Nanobody substitutions against a Methanobrevibacter redox-active disulfide protein

Target, a redox-active disulfide protein from Methanobrevibacter: MVYKVEVFTSPTCPHCPGAVRLVEKAKEELGDALDVTIYNTAEAEAMEIARKYHIMYVPTIIIDGEIKFQGAPSYDELMAELK

Starting nanobody, numbered sequentially along its chain: EVQLVESGGGLVQPGGSLRLSCAASGRTDSINNMAWFRQAPGQEREFVAGISWAGGNTLYADSVRGRFTNSRDNSKNTLYLQMNSLRAEDTAVYYCAALSLLPHPGDNRHILELYWGQGTLVTVSS

This is the structural model for those sequences.
Amino acid sequence: MVYKVEVFTSPTCPHCPGAVRLVEKAKEELGDALDVTIYNTAEAEAMEIARKYHIMYVPTIIIDGEIKFQGAPSYDELMAELK
Amino acid sequence: EVQLVESGGGLVQPGGSLRLSCAASGRTDSINNMAWFRQAPGQEREFVAGISWAGGNTLYADSVRGRFTNSRDNSKNTLYLQMNSLRAEDTAVYYCAALSLLPHPGDNRHILELYWGQGTLVTVSS
Repeated sequence: MVYKVEVFTSPTCPHCPGAVRLVEKAKEELGDALDVTIYNTAEAEAMEIARKYHIMYVPTIIIDGEIKFQGAPSYDELMAELK
Repeated sequence: EVQLVESGGGLVQPGGSLRLSCAASGRTDSINNMAWFRQAPGQEREFVAGISWAGGNTLYADSVRGRFTNSRDNSKNTLYLQMNSLRAEDTAVYYCAALSLLPHPGDNRHILELYWGQGTLVTVSS
């Protein structure tokens, strides 16, 4: 089973690097069970993703097409969604 | 606080061309991204073309790739869509959208706001 994890970020967002580090740590632990993609608002595809998921905040973590976190979670909170 | 004004729509024959413009005003320093969308009657608004506000990175819907070109003029805060080889199925109201980033008071998040223009009608008909 592979979780699709998408992290939506912005260049000036102070808590976005923390969210990215948590997801990267999860990828190191779970390996091929995670498919991780990092987006940021300065990239061309960000508009459609923000509209499609109704993203209202950064950082936002989307797992299997559902928003799971708006803001950086704890590592334990993140891992609980990846079981 | 961001205003978007589209122009350049009209009636054109199949195979023809149009150039749309979207002028951004207001707090344009908060804009991270701009894009074109379109909506035909009875359908959901669909993505057409996006470009990063910093420039260089461009994305197109499959249905328009190779026919439409997205570009911007940084000096005028203006986004353009050059539409070539127009087809009847391109008929829609075309909307400009902007994605802006604002701090959220009192917490660890930033607010994303999506602004829309009024739309400009493109009709492709023989």

All structures and binding outcomes described here were computed, and none was measured.

1. The first round put tyrosine in place of His110 in the binder's CDR3. The histidine lay against target Pro14 and shared a backbone hydrogen bond with target Val58. Predicted binding was essentially unchanged, so the starting design remained the template, the running best on which substitutions were made. Tyrosine kept both contacts, reached target Thr12 and Cys13, and hydrogen-bonded to the Thr12 backbone, all without evident benefit.

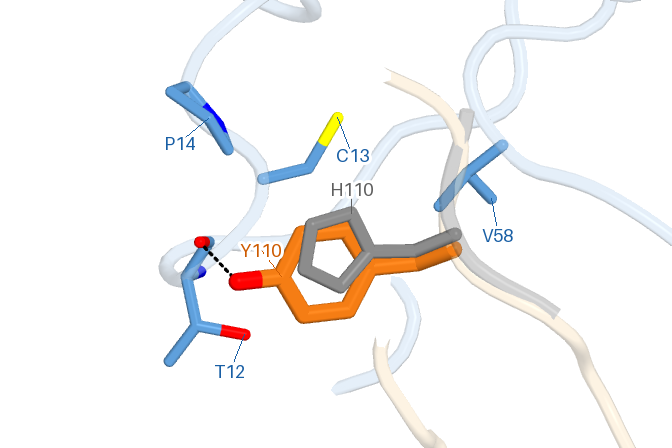
Tyrosine (orange) in place of His110 (gray), with target Thr12, Cys13, Pro14 and Val58 in blue. These views use one predicted model apiece and draw its polar contacts as dashes; the text counts only contacts that most of the models share.

2. Arginine went in place of Gly50, which grazed target Ala44, and leucine in place of Arg109, which rested on target Tyr57. The variant ranked lower and was set aside. It could not be placed reliably on the target. Crowding by the large arginine and loss of the Tyr57 contact were both possible causes.

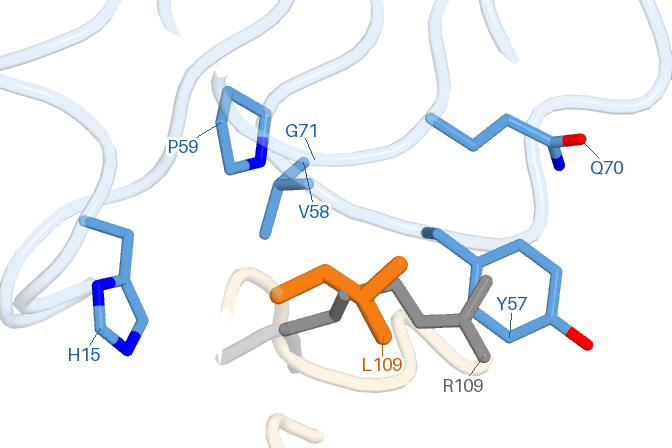
Leucine in place of Arg109, with target residues including Tyr57, Gln70 and Gly71.

3. This round tried glycine in place of Asn57, at the fringe of target Glu43, Ala44 and Glu45, and asparagine in place of Leu101, which touched target Ser10. Predicted affinity fell, and the template stood. No dependable complex emerged, though glycine may have loosened CDR2, or the polar asparagine may have cost useful nonpolar surface.

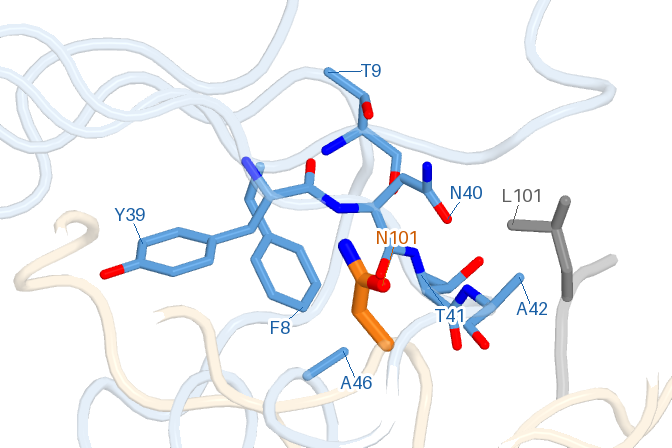
Asparagine in place of Leu101, overlaid on the template's pose, with target residues including Phe8, Thr9 and Thr41.

4. Methionine was put in place of Ser52, which contacted target Glu43, and threonine in place of Leu114, which lay against Met47 and Arg51 on a target helix. Predicted binding was weaker, and neither was kept. The binding geometry was uncertain. Threonine may have been too short to cover the helix, or methionine too long for its site.

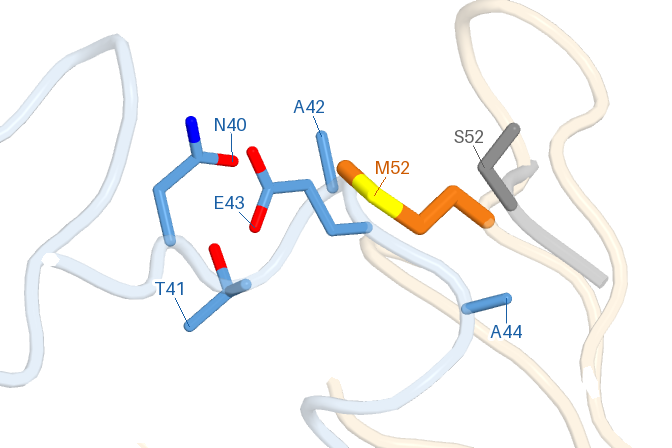
Methionine in place of Ser52, overlaid on the template's pose, with target Asn40 through Ala44.

5. The sole substitution was proline in place of Asn108, a CDR3 residue touching target His15. Predicted affinity rose, and the variant became the template. Proline held the same contact, while binder Ser52 eased away from target Glu43. The contacts did not explain the gain, but proline restricts the backbone and may have steadied the loop in its bound shape.

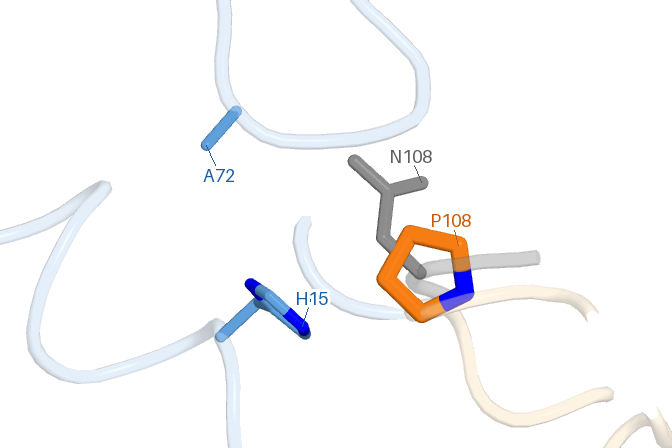
Proline in place of Asn108, with target His15 and Ala72.

6. Leucine went in place of Asn32 in CDR1, which touched and hydrogen-bonded to target Thr41, and phenylalanine in place of Leu114, beside target Met47 and Arg51. The design ranked higher, and both substitutions were carried forward. Leucine gave up the hydrogen bond but covered target Thr41 and Ala42, and phenylalanine added target Ala50 to its neighbours. Broader nonpolar contact probably outweighed losses elsewhere, including the contacts of binder Phe37 and Ala97 with target Met47. Neither substitution could be credited alone.

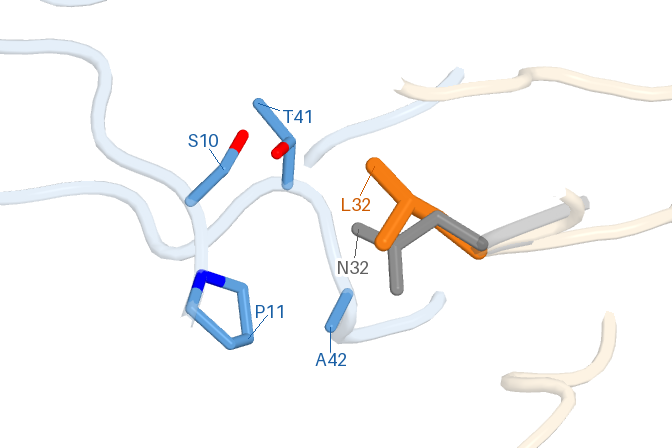
Leucine in place of Asn32, with target Ser10, Pro11, Thr41 and Ala42.

7. Next came threonine in place of Ile111, which leaned on target Tyr57, and methionine in place of Phe114, which covered target Met47, Ala50 and Arg51. Predicted affinity held about level, and the template was retained. Threonine only brushed target Met56 and Tyr57, and methionine kept Met47 and Arg51. Methionine seemed an adequate hydrophobic stand-in, perhaps helped by binder Phe37 regaining target Met47 and binder Arg109 reaching target Gln70.

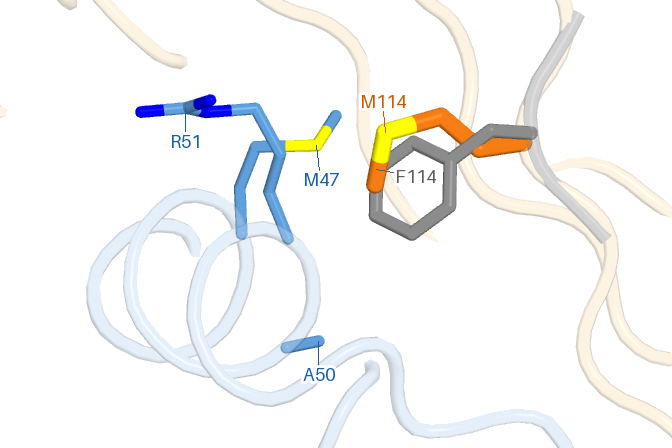
Methionine in place of Phe114, with target Met47, Ala50 and Arg51.

8. This round paired tryptophan in place of Asn33 with methionine in place of Thr58. Asn33 hydrogen-bonded to the target backbone at Thr41 and Glu43 and touched target Met47, whereas Thr58 scarcely reached target Ala44. Predicted binding was far weaker, and the pair was dropped. No trustworthy pose was found. A bulky indole so close to the target backbone was a plausible cause, though it was not tested alone.

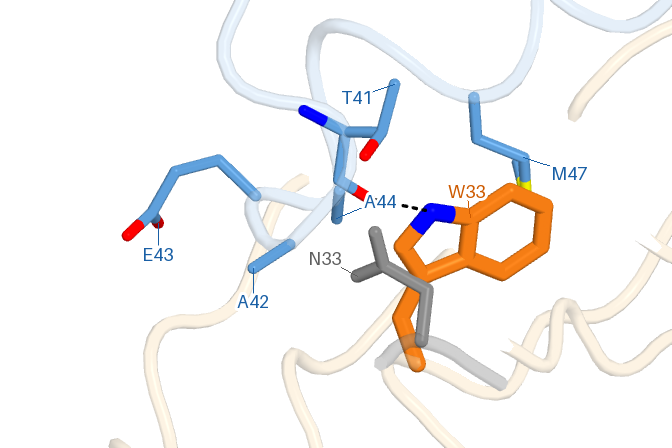
Tryptophan in place of Asn33, with target Thr41 through Ala44 and Met47.

9. Glutamate was put in place of Asp107, which had no consistent target contact, and tyrosine in place of His110, still against target Pro14 and backbone-bonded to target Val58. Predicted binding was stronger, giving a new template. The Glu107 backbone hydrogen-bonded to target His15, and tyrosine spread over target Cys13, Pro14 and His15 while keeping the Val58 bond. Binder His104 reached target Tyr57, and binder Pro108 left His15. Since tyrosine alone had changed little in round 1, the gain probably depended on glutamate or on the substitutions adopted in between.

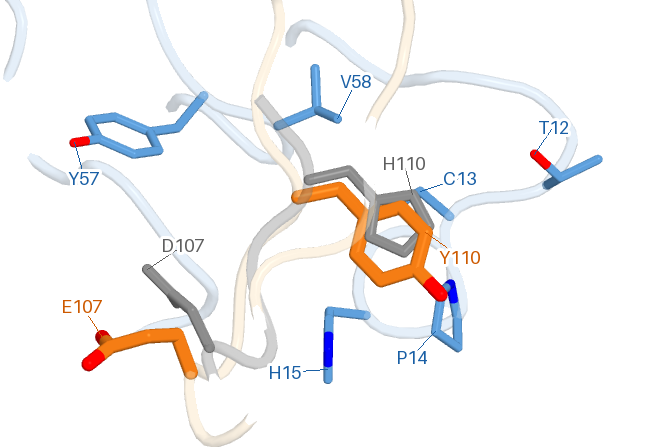
Tyrosine in place of His110 and glutamate in place of Asp107, with target Thr12 through His15, Tyr57 and Val58.

10. Alanine went in place of Asn33, still bonded to the backbone of target Thr41 and Glu43, and glycine in place of Arg109, which now lay on target Tyr57 and Gly71 and hydrogen-bonded to the target's Gln70 backbone. The variant ranked far lower and was discarded. Both small residues made only glancing contact, and binder Glu107 and Tyr110 lost target His15. Glycine may have slackened this stretch of CDR3, although the effects could not be separated.

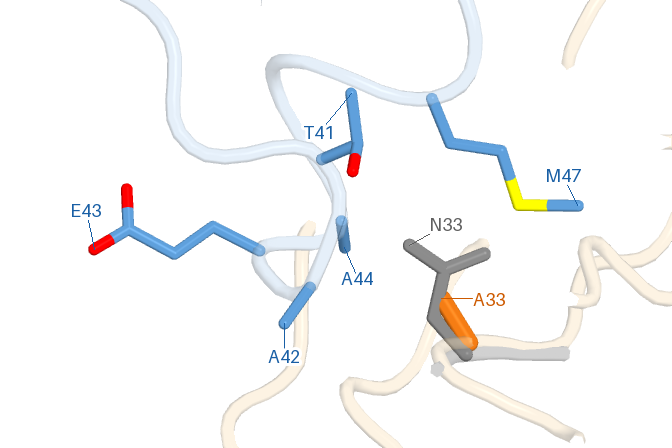
Alanine in place of Asn33, with target Thr41 through Ala44 and Met47.

11. The substitutions were isoleucine in place of His104, which touched target Tyr57, and glycine in place of Arg109, which engaged target Tyr57, Gln70 and Gly71. Predicted affinity fell sharply, leaving the template as it was. Isoleucine found no lasting contact. The glycine backbone hydrogen-bonded to Tyr57, but binder Ile111 lost that ring, and binder Glu107 and Tyr110 again lost target His15. The repeated pattern suggested that glycine at 109 unsettled its neighbours.

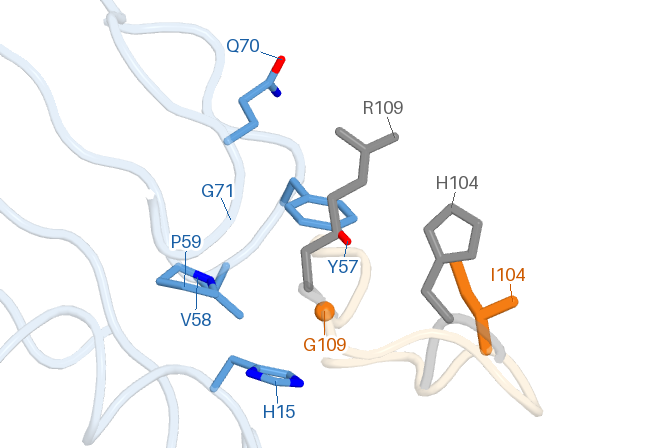
Glycine in place of Arg109 and isoleucine in place of His104, with target residues including His15, Tyr57 and Gln70.

12. Phenylalanine was tried in place of Arg109, beside target Tyr57, Gln70 and Gly71, with serine in place of Phe114, on target Met47, Ala50 and Arg51. Predicted binding was much weaker, and neither was adopted. The modelled complex was too uncertain to interpret. As in round 4, a small polar residue at 114 may have left the target helix poorly covered.

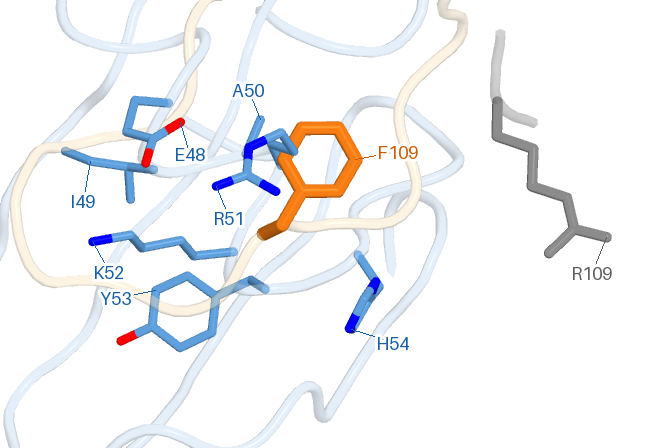
Phenylalanine in place of Arg109, overlaid on the template's pose, with target Glu48 through His54.

13. Histidine went in place of Asn33, the backbone partner of target Thr41 and Glu43, and tyrosine in place of Leu59, which rested on target Ala44 and Glu45. This design ranked lower and was not kept. Histidine bonded to the target backbone at Thr41 and Ala42, and tyrosine retained only Ala44. Binder Leu32 lost target Ala42, and binder Leu112 no longer nestled against target Met56 and Val58, suggesting that the larger rings had shifted the binder.

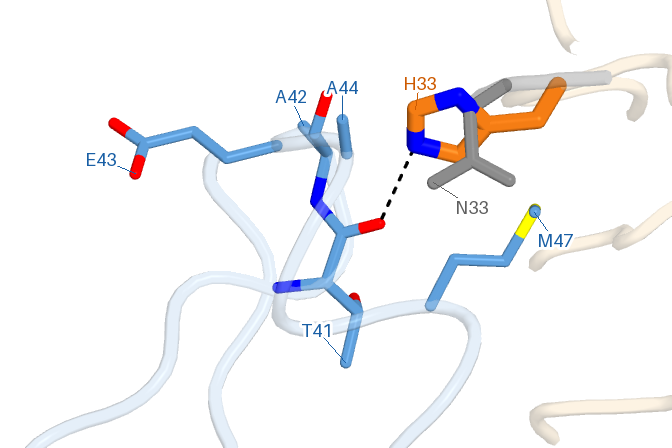
Histidine in place of Asn33, with target Thr41 through Ala44 and Met47.

14. This round put alanine in place of Leu32, which covered target Thr41 and Ala42, and arginine in place of Ser52, which skimmed target Ala42 through Ala44. Predicted affinity fell, so the template stayed. Alanine made no steady contact, arginine only grazed Ala42 and the oppositely charged Glu43, and binder Trp116 lost target Arg51. Loss of leucine's surface or a poor fit for a long residue at 52 could have been responsible.

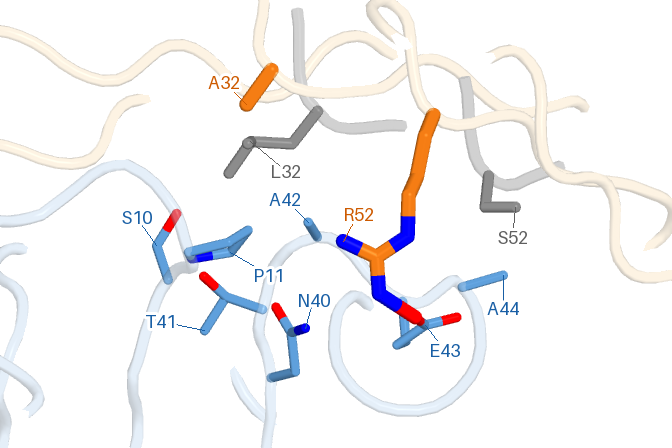
Alanine in place of Leu32 and arginine in place of Ser52, with target Ser10, Pro11 and Asn40 through Ala44.

15. Phenylalanine alone was put in place of Arg109, which contacted target Tyr57 and Gly71 and bonded to the target's Gln70 backbone. The variant ranked about the same, and the template kept arginine. The ring preserved the Tyr57 and Gly71 contacts without the hydrogen bond, so bulk seemed to matter more than charge here. The comparison also implicated serine at 114 in the large loss of round 12.

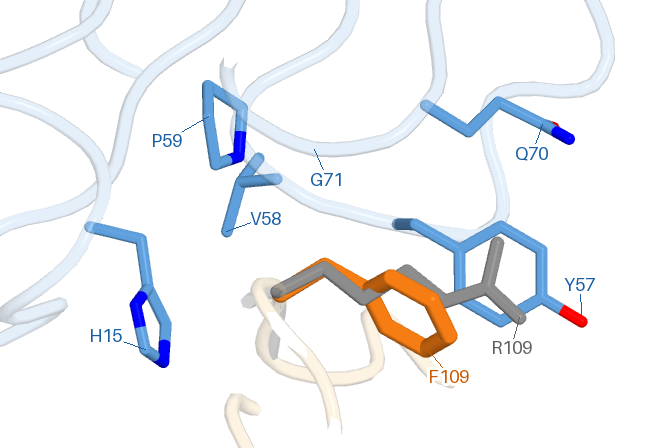
Phenylalanine in place of Arg109, with target residues including Tyr57, Gln70 and Gly71.

16. Methionine went in place of Asn33, bonded to the backbone of target Thr41 and Glu43, and isoleucine in place of Leu112, which sat among target Thr41, Met56, Tyr57 and Val58 and paired with the Met56 backbone. Predicted affinity fell steeply, and both were rejected. Isoleucine kept those contacts, while methionine touched target Ala42, Ala44 and Met47 without hydrogen bonds. Binder Ala35 lost target Met47, and binder Phe37 lost target Arg51. Bulk at 33 was again suspect, though isoleucine's different branching could have contributed.

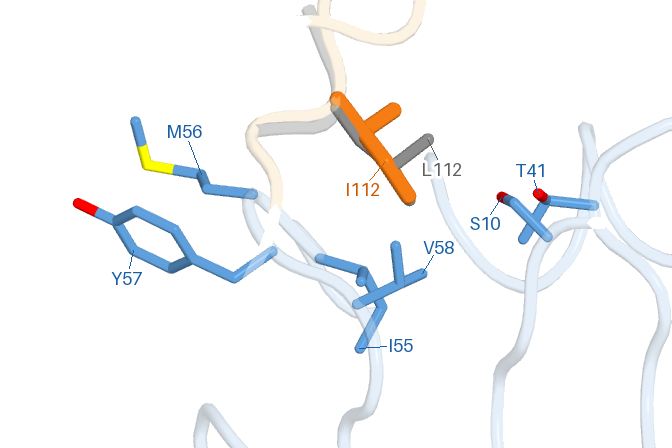
Isoleucine in place of Leu112, with target Ser10, Thr41 and Ile55 through Val58.

17. Alanine in place of Asn33, which bonded to the backbone of target Thr41 and Glu43, was combined with asparagine in place of Ser52, at the edge of target Ala42 through Ala44. Predicted binding was stronger, and the variant became the template. Both new residues met Ala42, and Asn52 hydrogen-bonded to Glu43. Binder Leu99 gained target Thr41 as Leu32 lost it, and binder Leu101 reached target Cys13. Alanine may have made room while Asn52 took over the polar role, which also made glycine the likelier problem in round 10.

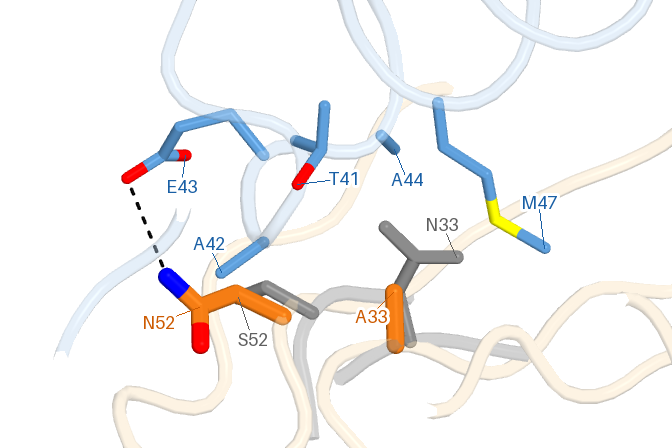
Alanine in place of Asn33 and asparagine in place of Ser52, with target Thr41 through Ala44 and Met47.

The round 17 design was the best overall, ranking far higher than the start with a confidently predicted interface. Its new residues were Leu32, Ala33, Asn52, Glu107, Pro108, Tyr110 and Phe114.

Final sequence: EVQLVESGGGLVQPGGSLRLSCAASGRTDSILAMAWFRQAPGQEREFVAGINWAGGNTLYADSVRGRFTNSRDNSKNTLYLQMNSLRAEDTAVYYCAALSLLPHPGEPRYILEFYWGQGTLVTVSS

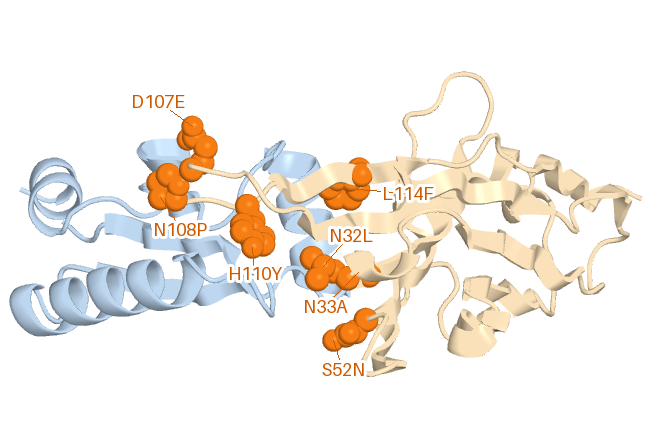
The final complex, with the target pale blue, the binder pale orange and side chains that differ from the start as orange spheres.

Against this target, the predictions favored a CDR3 whose backbone paired with target Val58 and Met56 through binder positions 110 and 112, with leucine retained at 112. Proline suited 108, where its backbone finally bonded to target Ala72, and Glu107 with Tyr110 suited the target's Cys13 to His15 stretch. Binder position 109 appeared to need a large side chain over target Tyr57 and Gly71, either arginine or phenylalanine. Position 114 called for a sizeable hydrophobic residue, such as phenylalanine or methionine, against target Met47 and Arg51.

Around target Thr41 to Glu43, the predictions favored binder leucine at 32, a small residue at 33 and a compact hydrogen-bonding residue at 52. They disfavored designs with bulky residues at 33, long ones at 52, glycine at 109 or small polar residues at 114. Most of these preferences were inferred from paired substitutions, so they are best supported in the combinations tried.